Biochemist: The target is an anti-sigma factor antagonist from Lentzea.

Target sequence: MRMSEHVPDVPDSVTATEVDGVPVVRVTGEVDEHTVEPIRSALTAQFDRHSPAIVLDLCATTFFGSTGLSVLVESQQRAENQDVVFAVVAPQRAVLRPMAVTGVDRVVHVHQTLPDALAAVRIQLVS

Starting minibinder: NEILPEEASSLEFVYDKLIEMGFSPETIESALKHSEEEIKDYPELQEHFDIVKKKVEEYIKRKKQ

Predicted structure:
Amino acid sequence: MRMSEHVPDVPDSVTATEVDGVPVVRVTGEVDEHTVEPIRSALTAQFDRHSPAIVLDLCATTFFGSTGLSVLVESQQRAENQDVVFAVVAPQRAVLRPMAVTGVDRVVHVHQTLPDALAAVRIQLVS
Amino acid sequence: NEILPEEASSLEFVYDKLIEMGFSPETIESALKHSEEEIKDYPELQEHFDIVKKKVEEYIKRKKQ
């Protein structure tokens, strides 16, 4: 991550935590070719742990383009190969619009809020 | 509803990726149908969509042979 000469606004960040036993990777700021590697690394770490579910929380994401769409489809494919439930949180147009235009919202499961995503994950895990 | 330049390039890129990664014909067809509904009023995106639709149709035919 580069920190020099940055004009202050919402800083880019990727954090990993757990909510109700479910790993949650949260992305703040822009998702593009300059910021994507920490995101891929955080998701890879969760997939390497073989958790039964992973949530990608994009609610604080401010830009989402083809690089972000690539991460979504790559993550969904890996989730299917590992029998992992993968869910995405995104209420905002900056993420939902690119997903809808491309149809990626039919490839991954997107939810308006983290509680909604966790509820959906729990339902899918017991079925 | 405004058309962003990245949306046109993302459309072709995403379907190239879905095909390369080997997603099922059913998943790709579902995504394509939804994309078609979302872009129907945007002529610039329609041109890119037609390119993608042809690629998807060719992919599906190869998987059926």
């Amino acid at each position: 991550m580069r920190m020099s000469e940055h004009v202050p606004d919402v800083p880019d960040s990727v954090t990993a935590t757990e909510v109700d036993g479910v790993p949650v990777v949260r992305v703040t700021g822009e998702v593009d070719e300059h910021t994507v590697e920490p995101i891929r690394s955080a998701l890879t770490a969760q997939f390497d742990r073989h958790s039964p579910a992973i949530v990608l929380d994009l609610c604080a994401t401010t830009f989402f383009g083809s690089t972000g769409l690539s991460v979504l489809v790559e993550s969904q494919q890996r989730a299917e190969n590992q029998d992992v439930v993968f869910a995405v949180v995104a209420p905002q147009r900056a993420v939902l619009r690119p997903m809808a235009v491309t149809g990626v919202d039919r490839v991954v499961h997107v939810h308006q809020t983290l509680p909604d995503a966790l509820a959906a994950v729990r339902i899918q895990l017991v079925s | 509803n405004e058309i962003l330049p990245e949306e046109a390039s993302s459309l072709e890129f995403v379907y190239d990726k879905l095909i390369e990664m080997g997603f099922s014909p059913e998943t790709i067809e579902s995504a394509l149908k939804h994309s078609e509904e979302e872009i129907k009023d945007y002529p610039e995106l329609q041109e890119h969509f037609d390119i993608v639709k042809k690629k998807v149709e060719e992919y599906i035919k190869r998987k059926k042979q």

Structural biologist: Every structure and outcome here is computed, and none has experimental confirmation.

Biochemist: In the first round, does M21L impair the binder's predicted binding?

Structural biologist: No, predicted binding is left intact. Leucine in the first helix covers the target's V73, E74 and Q77 as methionine does, though a backbone hydrogen bond to Q77 goes. The starting design remains the parent sequence, our best so far.

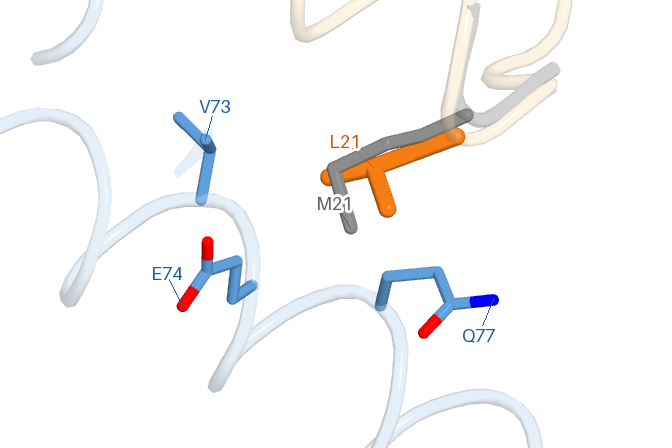
M21L beside target V73, E74 and Q77, with the old side chain gray, the new one orange and target residues blue. In every panel, a dashed line is a polar contact in that particular model; the description keeps to bonds found in a majority of the models.

Biochemist: Tell me whether E6K+S10Y+L18A+F23H gains or loses affinity.

Structural biologist: It loses a great deal of predicted affinity, and no reliable pose emerges. In the parent sequence, L18 and F23 both cover the target's hydrophobic V73 and V107. Alanine and histidine may strip that cover, or tyrosine may crowd the spot where S10 grazes the target.

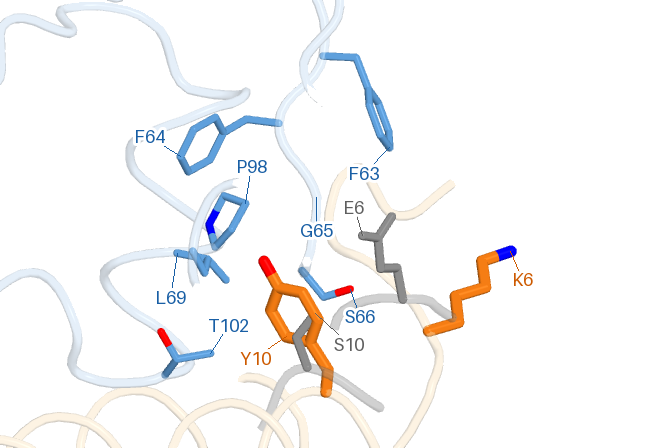
S10Y and E6K, with target F63, G65, S66, L69 and T102.

Biochemist: Would E38T tighten or loosen the grip?

Structural biologist: Tighten it, the predictions say. Glutamate in the second helix only rests against the target's A100. Threonine hydrogen-bonds to that residue's backbone and also packs against V101, while the binder's Y42 settles onto target R97 and V101. A short side chain offering both hydroxyl and methyl seems to suit this spot. E38T joins the parent sequence.

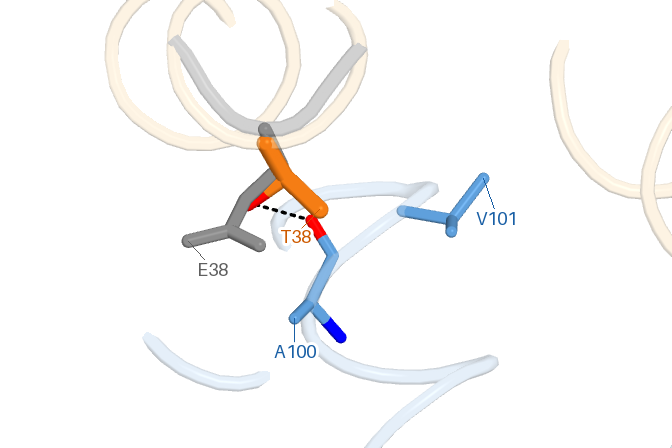
E38T with target A100 and V101.

Biochemist: How does N1E+L4V+K17Y+L45I compare with that parent sequence?

Structural biologist: It loses predicted affinity and is dropped. Tyrosine replaces K17's salt bridge to the target's E74 with a hydrogen bond, and no longer hydrogen-bonds to target S70. The other positions make little or no contact, so the lost charge pair is a plausible, unisolated cause.

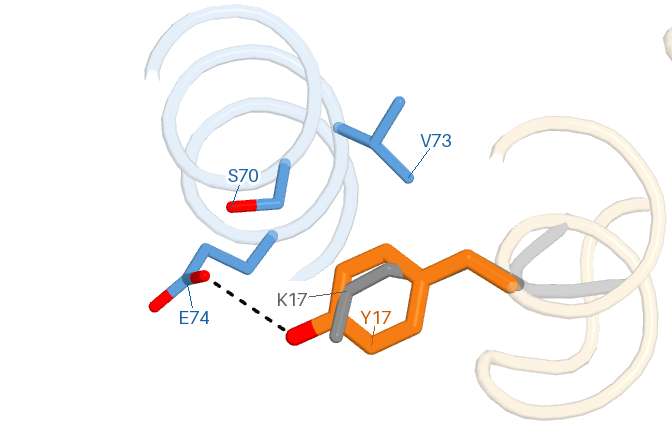
K17Y with target S70, V73 and E74.

Biochemist: Does S35L hurt binding?

Structural biologist: Yes, it hurts predicted binding badly. Serine in the second helix hydrogen-bonds to the backbone of target V101. Leucine still touches target T102 but cannot make that bond, and the binder's H34 and T38 lose their hydrogen bonds to target D105 and A100. The extra bulk probably disturbs the helix's close fit.

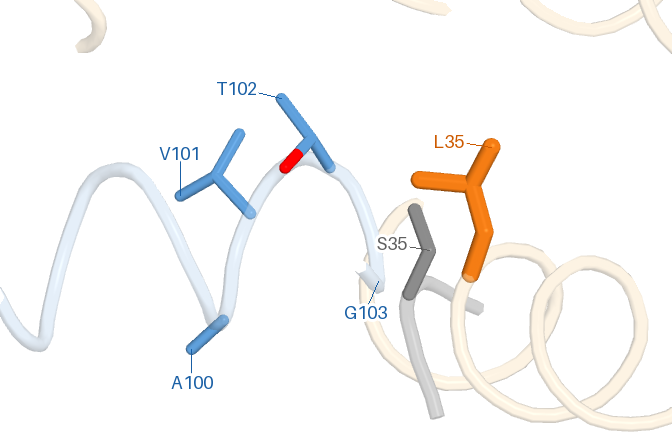
S35L with target A100, V101, T102 and G103.

Biochemist: What happens if we go with S9H?

Structural biologist: Predicted binding is roughly unchanged, so it isn't adopted. Serine has no stable contact, and histidine only brushes the target's S66, suggesting a position at the rim of the interface.

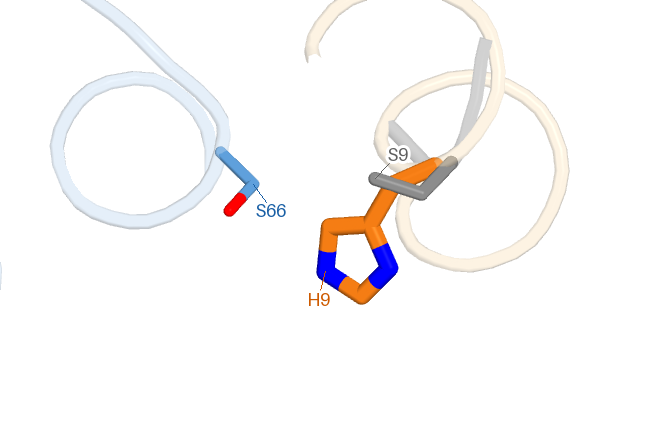
S9H with target S66.

Biochemist: Does E7L impair binding?

Structural biologist: No, modelled binding holds. The first helix gives up a salt bridge to the target's R97, while leucine packs against target P98 and V101. Hydrophobic contact apparently compensates for the charge pair, and the parent sequence keeps E7.

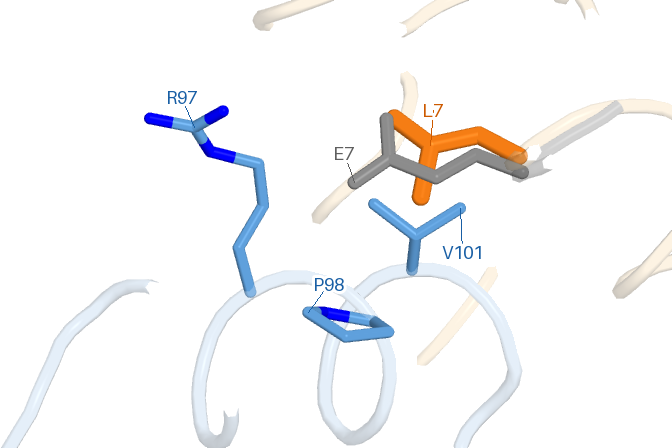
E7L with target R97, P98 and V101.

Biochemist: With T38 in place, does M21L gain or lose affinity?

Structural biologist: Neither; predicted affinity is about level. Both side chains lie against the target's V73, E74 and Q77, and the binder's K17 shifts its packing from E74 to V73. Methionine stays.

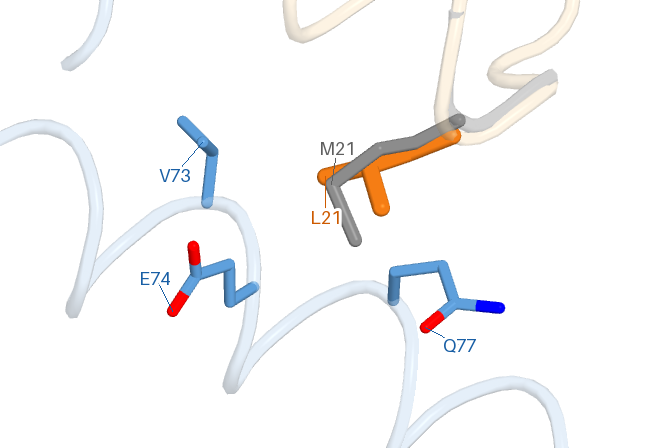
M21L with target V73, E74 and Q77.

Biochemist: Would N1K+E2D+L11W+L45E tighten or loosen the grip?

Structural biologist: It is expected to loosen it greatly, with no dependable pose. In the parent sequence, L11 sits against the target's T102 and L45 grazes V101, while the first two residues make no lasting contact. Tryptophan may be too large, or glutamate unwelcome near valine, but these effects can't be separated.

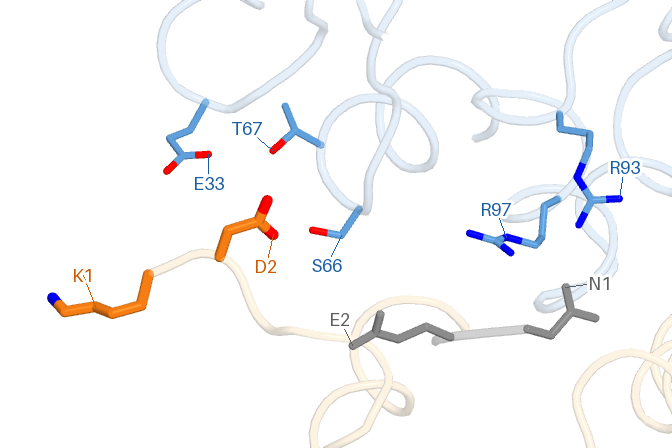
E2D and N1K, with the variant laid onto the earlier pose, near target E33, S66, T67, R93 and R97.

Biochemist: And does E2P+S9H+F13V+F23M lose or gain against the parent sequence?

Structural biologist: It gains predicted affinity and becomes the parent sequence. Position 13 moves its contact from target S70 to S66, which H9 brushes, and P2 stays clear. In the loop, F23 covers target V73, Q76, Q77 and V107, whereas methionine keeps only Q77. Meanwhile the binder's E6, E7 and K17 gain packing on target F63, V101 and V73, respectively. Smaller side chains may let the first helix seat better, but no single mutation earns the credit.

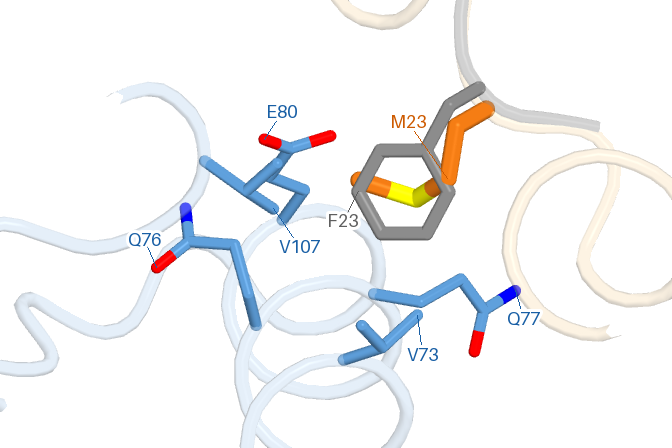
F23M with target V73, Q76, Q77, E80 and V107.

Biochemist: Does Y15F hurt binding?

Structural biologist: No, computed binding is essentially unchanged. Removing the hydroxyl costs a hydrogen bond to the backbone of target T102, but the ring still packs there. The ring seems to matter more than the bond. Tyrosine is retained.

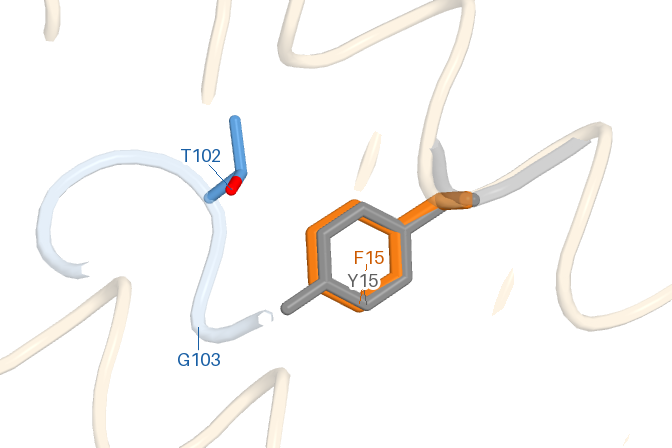
Y15F with target T102 and G103.

Biochemist: What happens with L11R+V13I+M23E+S35N?

Structural biologist: Predicted binding gets far weaker, and the pose is too uncertain to read. Arginine puts a charge where L11 meets the target's V101 and T102. Asparagine, though polar, is larger than S35, so it could crowd that site as leucine may. Both explanations are tentative, with two other mutations present.

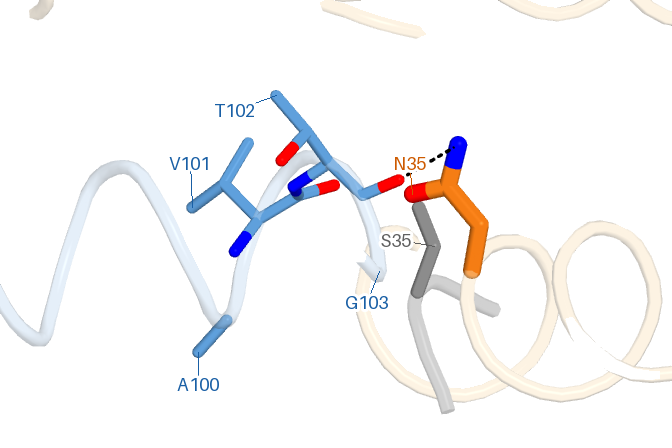
S35N with target A100, V101, T102 and G103.

Biochemist: Does M21L impair binding in the current parent sequence?

Structural biologist: No, the prediction again barely moves. Leucine adds target V73 to methionine's contacts with E74 and Q77, while the binder's H34 loses a hydrogen bond to target R106. These similarly sized hydrophobic residues look interchangeable, and M21 remains.

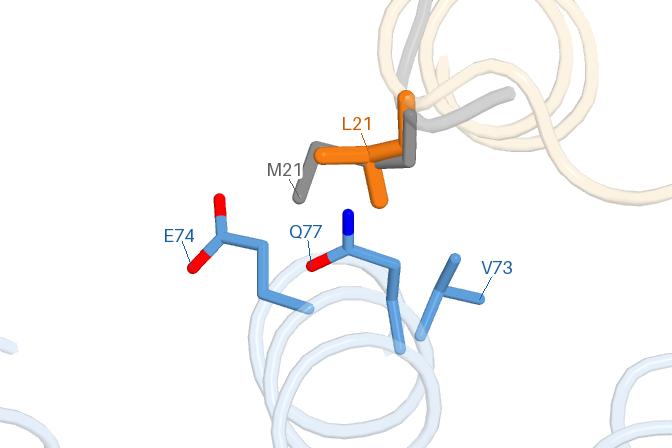
M21L with target V73, E74 and Q77.

Biochemist: Tell me whether E6M+L11M+Y15Q+L18F gains or loses affinity.

Structural biologist: It loses affinity in the prediction and is set aside. Positions 11 and 15 both let go of the target's T102, and position 6 loses its hydrogen bond to the backbone of target S66. F18 still covers target V73 and V107, though the binder's T27 leaves V107. Uncovering T102 is a likely contributor, given that the ring-preserving Y15F is tolerated.

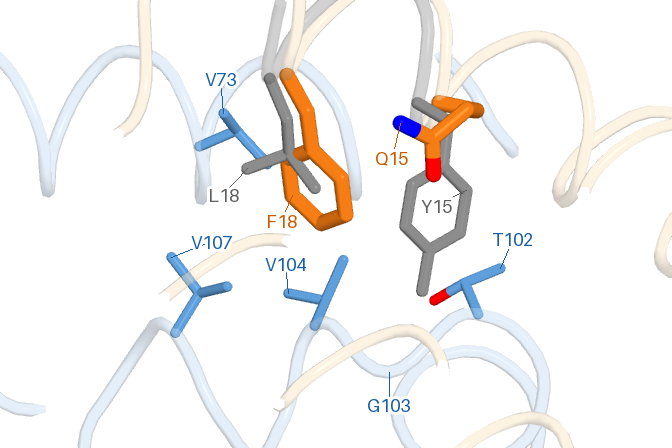
L18F and Y15Q with target V73, T102, G103, V104 and V107.

Biochemist: Would Y15S+M21Y+S35L+L45I tighten or loosen the grip?

Structural biologist: Loosen it sharply, by prediction, leaving no trustworthy pose. S35L is very damaging alone in an earlier parent sequence and might suffice here. Serine also removes the ring that rests on target T102, and tyrosine adds bulk beside target E74 and Q77.

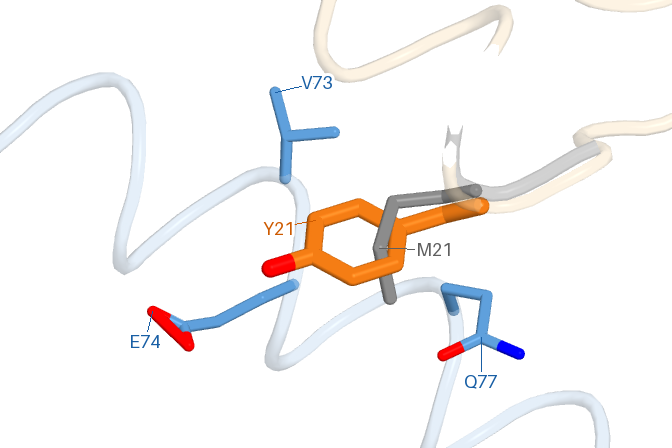
M21Y with target V73, E74 and Q77.

Biochemist: Does L18Q+A31E+I39W+Y42E lose or gain relative to the parent sequence?

Structural biologist: It loses predicted affinity and isn't kept. Position 31 trades alanine's contact with target G103 for a salt bridge to R106, and W39 maintains contact with target V101. However, Q18 gives up target V107, and E42 abandons tyrosine's packing on target R97 and V101. The binder's E6 loses its contacts too. The new charge pair apparently cannot repay those losses.

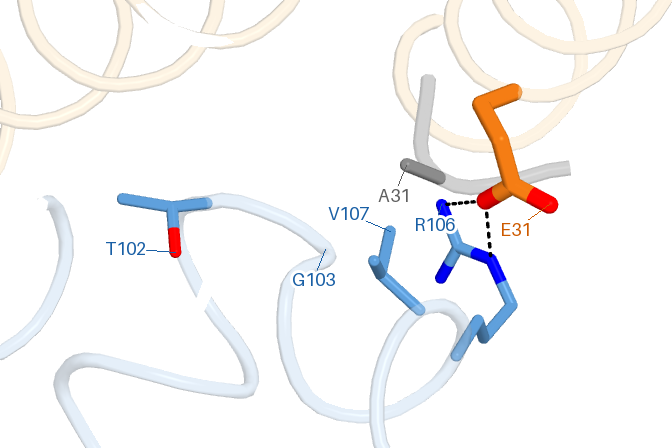
A31E with target T102, G103, R106 and V107.

Biochemist: Does N1S hurt binding?

Structural biologist: No, expected binding is much the same. Neither residue at this end of the chain engages the target consistently, and N1 stays.

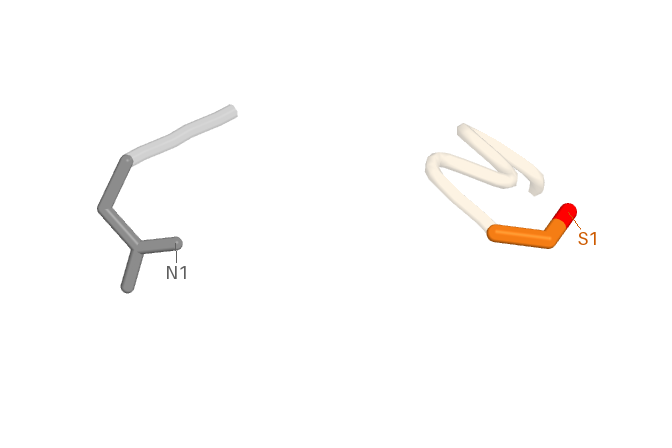
N1S, with the old binder laid onto the new pose and no target residue close enough to draw.

Biochemist: What if we go with E6P+Y15K+K17R+Y42F?

Structural biologist: Modelled binding gets much weaker. Proline, which can disrupt a helix, loses E6's contacts with target F63 and S66. K15 leaves target T102, as does the binder's L11. Arginine preserves the salt bridge to target E74 but approaches the like-charged target R40, while F42 packs as tyrosine does. Lost packing and repulsion could both contribute.

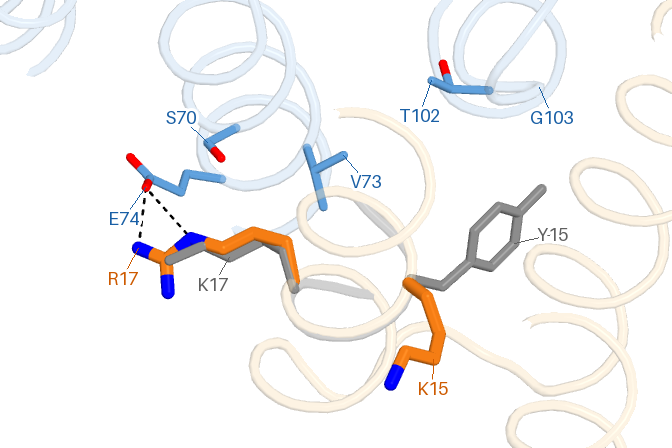
K17R and Y15K with target S70, V73, E74, T102 and G103.

Biochemist: Does E47G impair binding?

Structural biologist: No, predicted binding is preserved. This third-helix position makes no steady contact with either residue, and the parent sequence keeps glutamate.

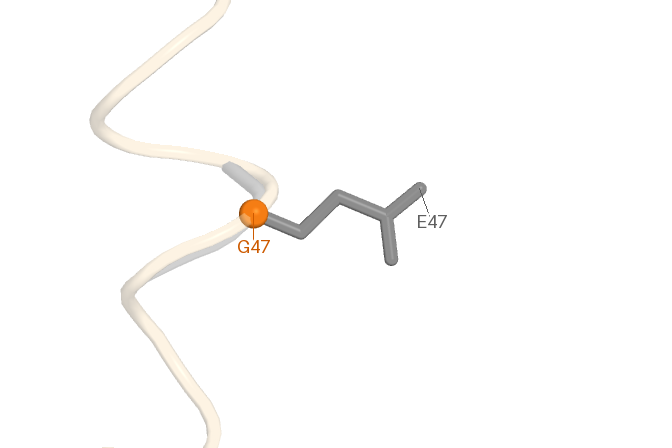
E47G, with no target residue close enough to draw.

Biochemist: Which design is best overall?

Structural biologist: The one carrying E2P+S9H+F13V+F23M+E38T, which has a confidently modelled interface and is predicted to bind better than the start.

Its sequence is: NPILPEEAHSLEVVYDKLIEMGMSPETIESALKHSEETIKDYPELQEHFDIVKKKVEEYIKRKKQ

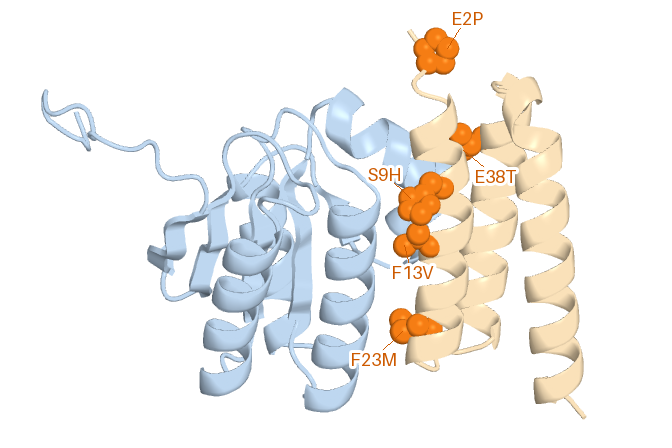
The final complex, with the target pale blue, the binder pale orange and side chains that differ from the start as orange spheres.

Biochemist: What does this target want from a binder?

Structural biologist: The predictions favor hydrophobic cover from the first helix: L11 on target V101 and T102, V14 on L69, T102 and V104, and L18 on V73 and V107. They also favor an aromatic ring at binder position 15 against target T102. Binder I39 and Y42 extend the cover over target V101.

In the second helix, the best-supported preferences are small hydroxyl-bearing residues, S35 and T38, which hydrogen-bond to the target backbone at V101 and A100. Around them, binder H34 bonds to target D105 and R106, K17 pairs with E74, and E6 meets F63 and S66. Binder positions 1, 7, 9, 21 and 47 tolerate the single mutations tried.

Above all, the predictions argue against bulk at binder position 35. More tentatively, since these mutations come in groups, they disfavor losing the ring at 15, placing charged or very large residues at 11, and trading hydrophobic cover at 18 or 42 for polar side chains.